# Nanobody edits at a rhamnogalacturonan lyase domain surface

The binder covers a patch of strands and loops where tyrosines and aliphatic side chains lie among acidic and basic residues. This surface belongs to a rhamnogalacturonan lyase domain-containing protein from Planctomycetota, and the binder is a 120-residue nanobody (VHH). All structures and binding effects described here are computed, not measured.

Target: MRLLPASLTLAAAGLSTAAAVWGPLPRHAGPPPPVLHEIAETGSVSGRVTFAATRPRQPIIIYLERQGGELDAPRPAALVIRQKGASFTPSFAVLVAGQEVVFENDEDRDIDHNVYTLGSEERDFGIFSPGKSVRHTFSEPGEFSLYCSIHKLMDGKLFVAPSRAWSEVAQDGTFAIRDIPPGSYTLKTYQKARRFRDAAQPVAVSAGKESTVTVELAR

Starting binder: QVQLQESGGGLVQAGGSLRLSCAASGSDFEYYRMDWDRQAPGKQRELVATIIGKRFTYYADSVKGRFTISRDNAKNTVYLQMNSLKPEDTAVYYCNASYHDDDDDILQYWGQGTQVTVSS

Here is the predicted structure of the unmutated complex.
Amino acid sequence: MRLLPASLTLAAAGLSTAAAVWGPLPRHAGPPPPVLHEIAETGSVSGRVTFAATRPRQPIIIYLERQGGELDAPRPAALVIRQKGASFTPSFAVLVAGQEVVFENDEDRDIDHNVYTLGSEERDFGIFSPGKSVRHTFSEPGEFSLYCSIHKLMDGKLFVAPSRAWSEVAQDGTFAIRDIPPGSYTLKTYQKARRFRDAAQPVAVSAGKESTVTVELAR
Amino acid sequence: QVQLQESGGGLVQAGGSLRLSCAASGSDFEYYRMDWDRQAPGKQRELVATIIGKRFTYYADSVKGRFTISRDNAKNTVYLQMNSLKPEDTAVYYCNASYHDDDDDILQYWGQGTQVTVSS
């Protein structure tokens, strides 16, 4: 029996939250021109992904790496991943490096769960009973696979983005990453189909401008 | 397509040891989650041991401390070292492989099983 991916709905919600992190500046004595602070400090990247073969069914993430540094940003609230019915919910999510995750056993019955993560580091969070949770912070970017060693077909995936500068690729192939400080970046993809190589290409961000790119997922 | 073939079963006295092997055909062995399950007469099949990645292992409580799962990716083989065997360990032991295909669907393959009989 194949599991249907339920994570698409939750991943879309996560994308919208990340784009809106930087609220307006506090007021000063006398109003500042409202346009100067927001427009002058950031730009955006948008575009379309094209495919040299059948598009993958799993999520495709576009993200930026700043050449020579990290982006300054408040970390998002902790991501909750629930375990019930031999499933992780969501079964796929994007975290920002330094964001906390909470793994909860959300069972209504006396059913234990384990969380084991495999990626650039391996970690066994142990077995815990209904109503219990464990917390962790992933500081290193990259992919982490989630397993429950008790339940044979229970797994999930996390992508830890290096910063808030990421977007999921929409069904029509488009993406947008907003509120990015000016500078030189490498645009990269994350996706899991082995028939494709993930892309990496330079992109420059200019204050008050949208940089438009096309990204090909090649064989 | 993955084919799994178990070997190493047999008759052994209580307190003895056996080592089961499961040879996998096909490519991509290193991406498989490998399990050993067992089914005793009149009972449901149960998970015995799991190996994920290079070294993460899980054991059912009934075998913890007595059984060891391991894998050799160069030989496309997973092993179950069974020590301090008890008559309750008598069962057909099955190898199972699970992995994600190129579209991230979970695929699962089973071997035909090998009989382990532990006499008192």

Numbering runs sequentially along each chain and follows no antibody scheme. Each mutant is built on, and compared with, the best binder so far, called the baseline.

## CDR3 and its neighbors

Basically, D101→W pushes predicted binding downward. In the baseline, this CDR3 aspartate only grazes target R194, and with tryptophan there the binder has no reliable placement. The ring may be too bulky, or the acid may help by shaping the loop or complementing nearby positive charge. The starting design remains the baseline.

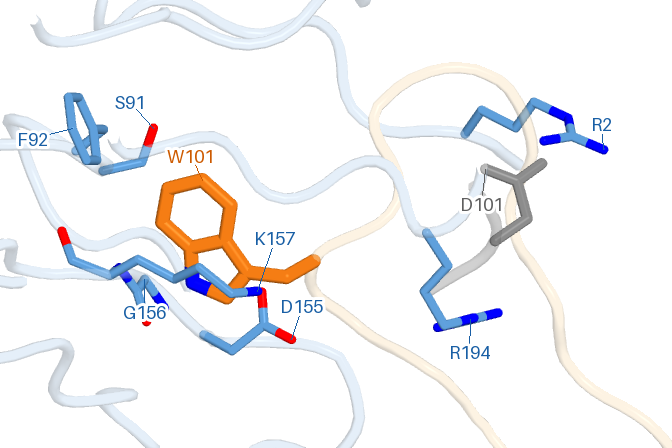
D101→W is laid onto the earlier pose, with the old side chain gray, the new one orange, and target residues including D155, K157 and R194 blue. Here and below, any dashes link polar atoms that lie close in one sampled model; the text follows the consensus of the predictions, so the two can differ.

Assuming the binder acquires Y58→V + N96→R + S98→L, the complex is predicted to be about as stable as before. Valine in CDR2 still rests against target S149, and L98, like the serine, only skims target L153. R96 brings positive charge close to target K152, which loses its salt bridge to binder D35, while binder F56 loses contact with target D124. The contacts do not show what offsets these losses, and the edits are not kept.

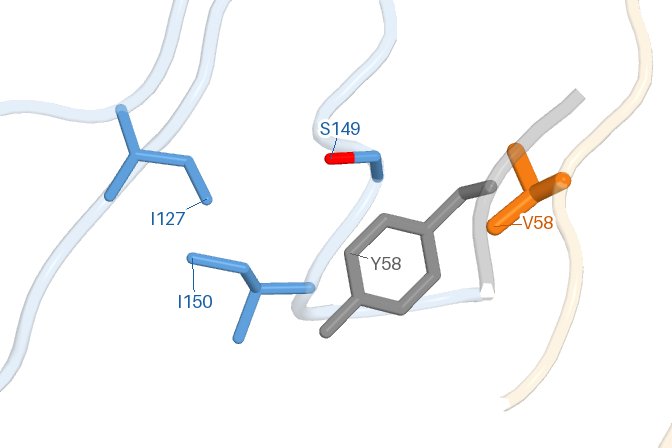
Y58→V is shown with target I127, S149 and I150.

If N96→R + D102→L + D103→E is made, the binder is expected to bind worse. In the baseline, binder D102 and D103 both form salt bridges with target R195, and D102 also hydrogen-bonds to the backbone of target R194 and R195. The mutant cannot be placed with confidence. Leucine's inability to make those polar bonds is a plausible cause, though the longer acid at 103 or repulsion between R96 and target K152 may contribute.

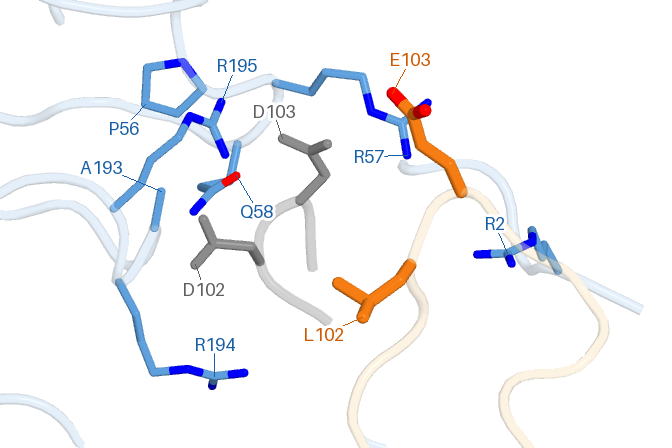
D102→L + D103→E is laid onto the earlier pose near target R57, R194 and R195.

D35→E + D102→V + D103→N pushes predicted binding sharply downward and leaves the binding mode uncertain. All three original aspartates form salt bridges, D35 in CDR1 with target K152 and the other two with target R195. Lengthening one acid and neutralizing two probably disturbs both sites, but their shares cannot be separated.

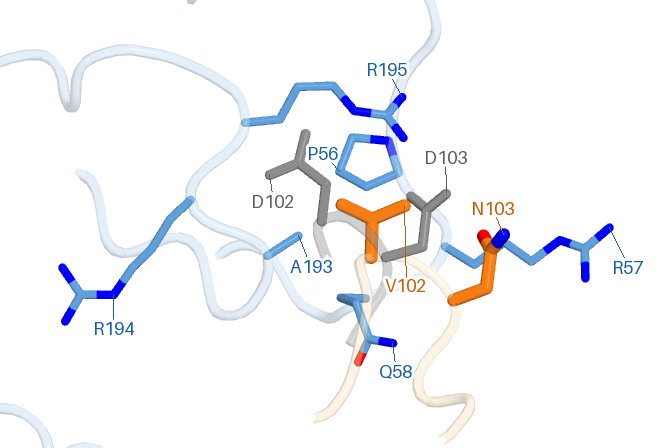
D102→V + D103→N is shown with target R57, Q58 and A193 through R195.

Assuming the binder acquires Q108→E, the modelled complex is more stable. This CDR3 glutamine brushes target K152 and L153, and the glutamate brushes only L153. The gains appear elsewhere: binder R33 hydrogen-bonds to the backbone of target H151, and binder S98 and H100 settle against target L153. The added negative charge may help seat the binder near target K152. This mutant becomes the baseline.

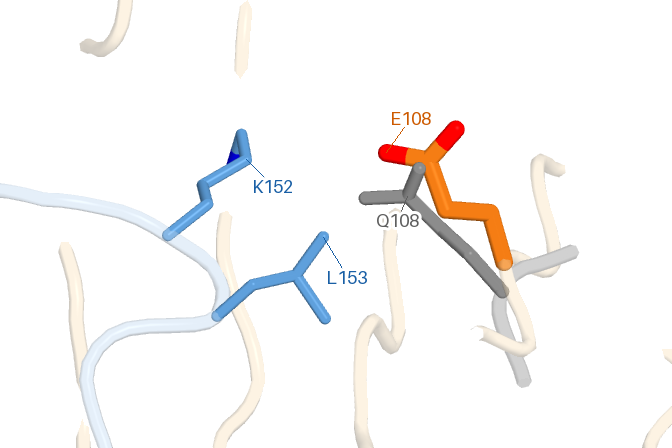
Q108→E is shown with target K152 and L153.

If D105→W is made, the binder is predicted to bind worse. The CDR3 aspartate's salt bridge with target R57 gives way to a glancing contact. Binder S98 and H100 come off target L153, and binder R33 loses its bond to the backbone of target S149. New contacts from binder R33, D35 and E108 to target K152 apparently do not compensate.

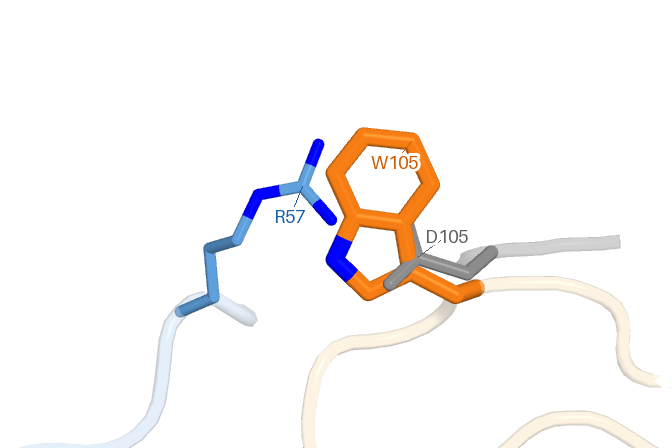
D105→W is shown with target R57.

## The three CDRs across the target's strands and loops

R33→M + K54→E + D104→W drives computed binding far downward, and the binder shifts on the target. In the baseline, R33 of CDR1 hydrogen-bonds to the backbone of target C148, S149 and H151, which a methionine side chain cannot do. W104 lies against target K157 and K192, replacing a hydrogen bond to Q58 and a salt bridge with K192. Position 54 loses its faint contact with target E122, and packing on target L153 thins. The lost polar bonds are a likely cause, although no edit is isolated.

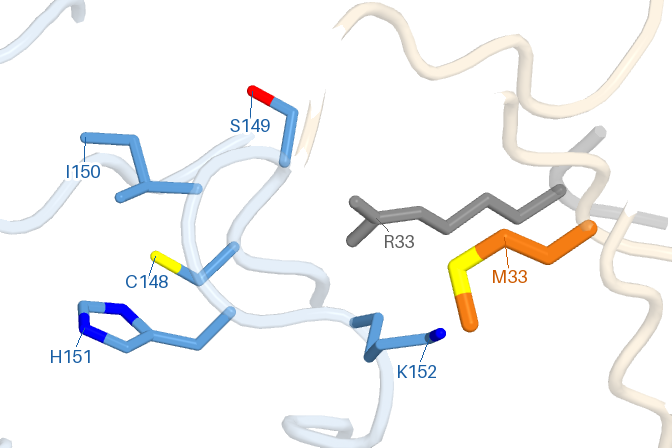
R33→M is shown with target C148 through K152.

Assuming the binder acquires R55→H + F56→W + D103→Y, the complex is predicted to be much less stable. Binder F56 in CDR2 normally fits against target Y116, D124 and S149, where tryptophan may be too large. The other edits remove a positive charge near target E122 and an acid paired with target R195. No dependable pose emerges to distinguish these explanations.

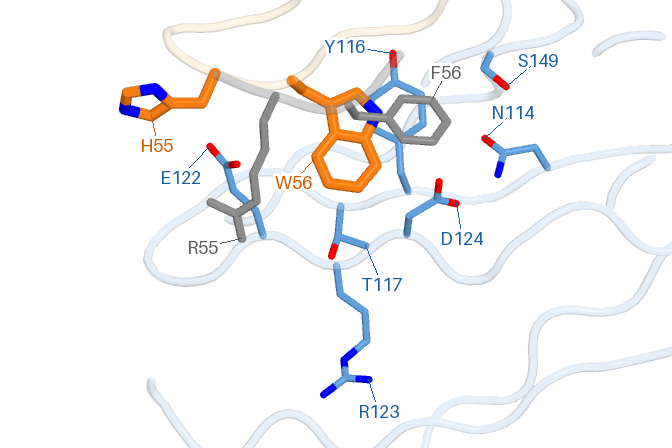
R55→H + F56→W is shown with target N114, Y116, E122 and D124.

If I52→V + Y99→K + D103→A is made, the binder is expected to bind far worse, again without a clear placement. Valine shortens a CDR2 side chain that rests on target Y116 and Y147, lysine adds charge near target L153, and alanine cannot pair with target R195. Any of these could contribute.

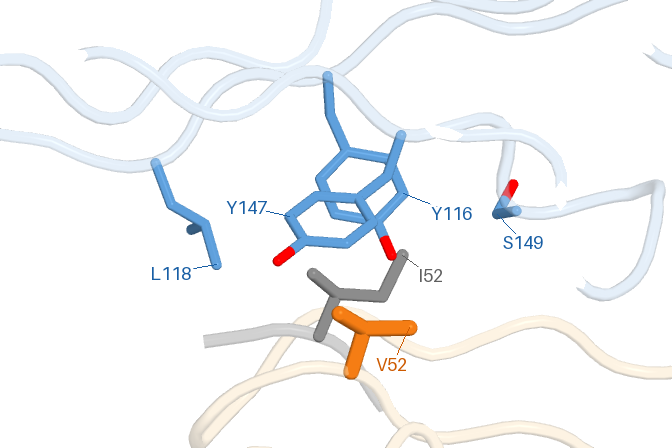
I52→V is shown with target Y116, L118, Y147 and S149.

Basically, R55→Y alone pushes predicted binding steeply downward. Both side chains make only marginal contact with target E122, and the one visible loss is binder H100's packing against target L153. The contacts do not explain so large an effect, though attraction between arginine and that glutamate may matter even at a distance.

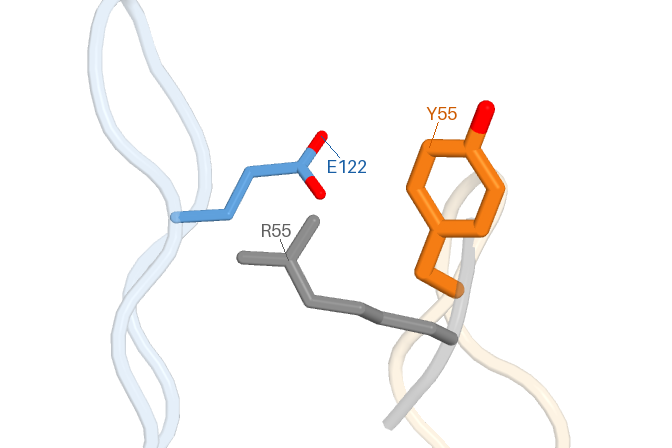
R55→Y is shown with target E122.

Assuming the binder acquires Y99→H, the computed complex is less stable. This CDR3 position trades a light touch on target L153 for one on target R194, which explains little. Tyrosine may instead support the loop's shape. The baseline still carries only Q108→E.

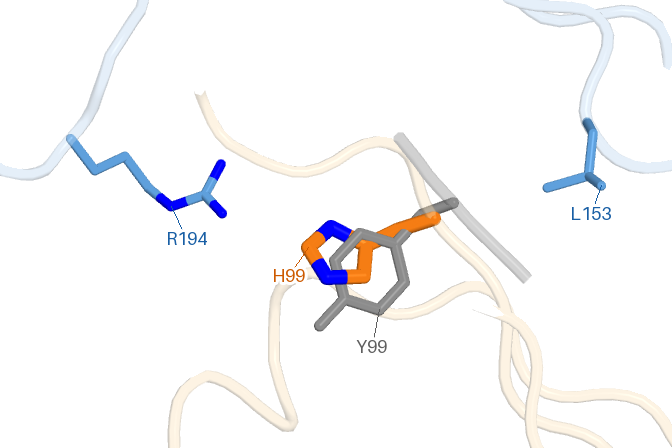
Y99→H is shown with target L153 and R194.

If Y32→V is made, the binder is predicted to bind far better. Neither side chain at this CDR1 position holds a steady target contact in this comparison, so the effect is probably indirect. Binder T50 gains a hydrogen bond to the backbone of target S149, and binder I52 packs against the same serine, while binder D102 loses its bonds to target R195. The smaller residue may let CDR2 sit closer. This mutant becomes the baseline.

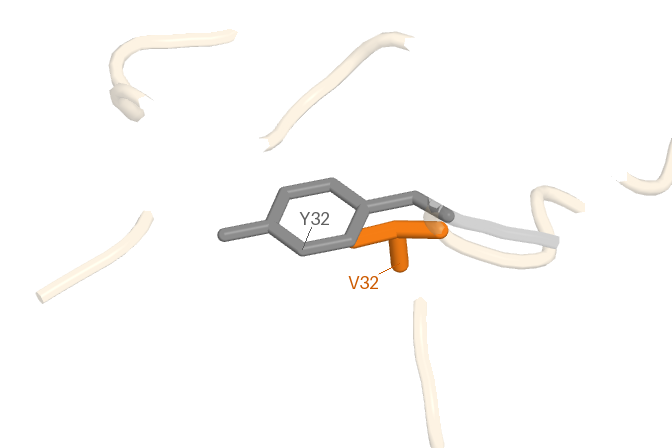
Y32→V is shown with no target residue near enough to draw.

## CDR2 and the CDR3 tip

F56→H + D103→T + D105→W pushes predicted binding upward. H56 preserves ring packing against target Y116 and D124 and adds a hydrogen bond to target N114. T103 leaves target R57 and R195 to pack against Q58, bonding to it through the binder's backbone, while W105 has no lasting contact. Since D105→W alone hurts an earlier baseline, the gain plausibly comes from the other edits, but neither is isolated. All three enter the baseline.

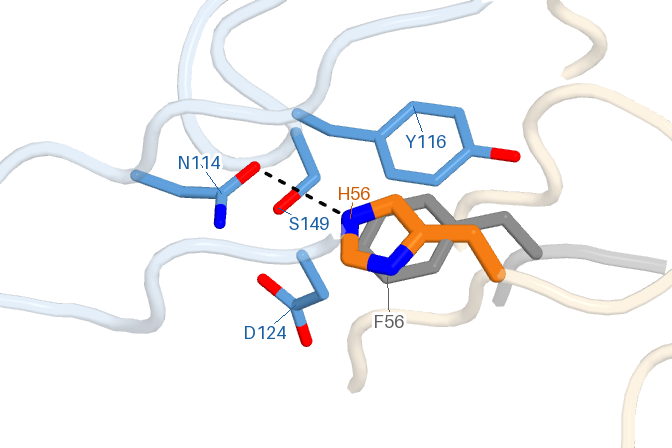
F56→H is shown with target N114, Y116, D124 and S149.

Assuming the binder acquires D102→E, the complex is expected to be about as stable as before. Glutamate keeps the contact with target A193 but loses the hydrogen bond to the backbone of target R194. Retaining the charge may be enough beside this basic loop. The baseline keeps aspartate.

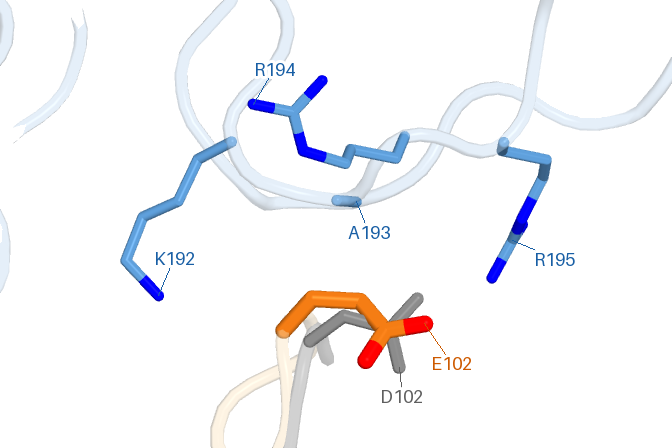
D102→E is shown with target K192 through R195.

If G53→D + Y58→L + D102→G is made, the binder is predicted to bind much worse, and its position becomes uncertain. Aspartate adds bulk and charge near hydrophobic target L118, leucine replaces a ring lying against target I127, S149 and I150, and glycine removes the acid beside target R194. Valine at 58 is tolerated in an earlier combination, so the loss cannot simply be assigned to the missing ring.

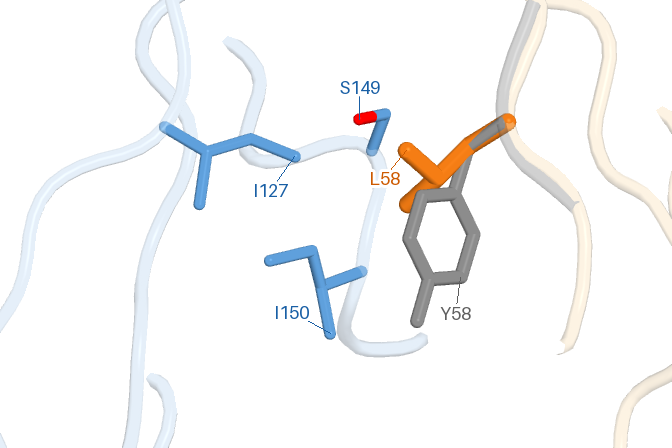
Y58→L is laid onto the earlier pose beside target I127, S149 and I150.

## The whole interface

The best design carries Y32→V + F56→H + D103→T + D105→W + Q108→E. Its predicted binding is far better than that of the start, and its interface is modelled with confidence. In this complex, binder V32 does reach target Y147, and binder R55 forms a salt bridge with target E122.

Final binder: QVQLQESGGGLVQAGGSLRLSCAASGSDFEYVRMDWDRQAPGKQRELVATIIGKRHTYYADSVKGRFTISRDNAKNTVYLQMNSLKPEDTAVYYCNASYHDDTDWILEYWGQGTQVTVSS

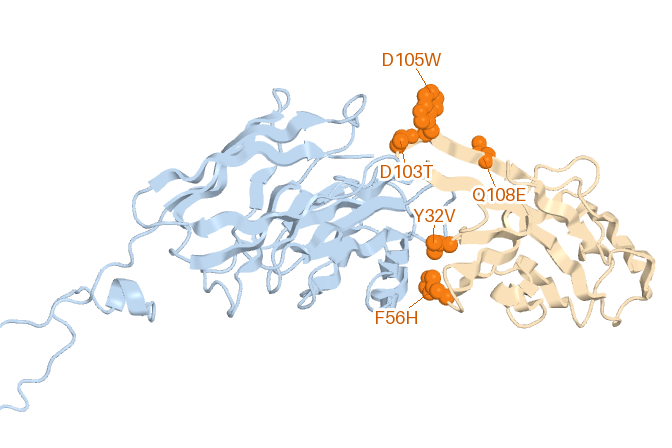
The final complex shows the target in pale blue and the binder in pale orange, with side chains that differ from the start as orange spheres.

The predictions favor a binder that surrounds the target loop from C148 to L153. Binder R33 and T50 supply hydrogen bonds to its backbone, acidic D35 and D37 pair with target K152, and binder S98, H100 and I106 cover target L153. Over the target's strands, the preferred CDR2 offers hydrophobic packing at 52 and 58, positive charge at 55 and a modest ring at 56. CDR3 acids at 102 and 104 suit the basic loop beginning at target K192, whereas those at 103 and 105 can be replaced in at least one combination.

Single edits favor valine over tyrosine at 32 and glutamate over glutamine at 108, showing that positions with little direct contact can matter. The predictions argue against tyrosine at 55, histidine at 99, tryptophan at 101 and a lone tryptophan edit at 105. With less certainty, because the evidence comes from combined edits, they also disfavor removing binder R33 or the acid at 102.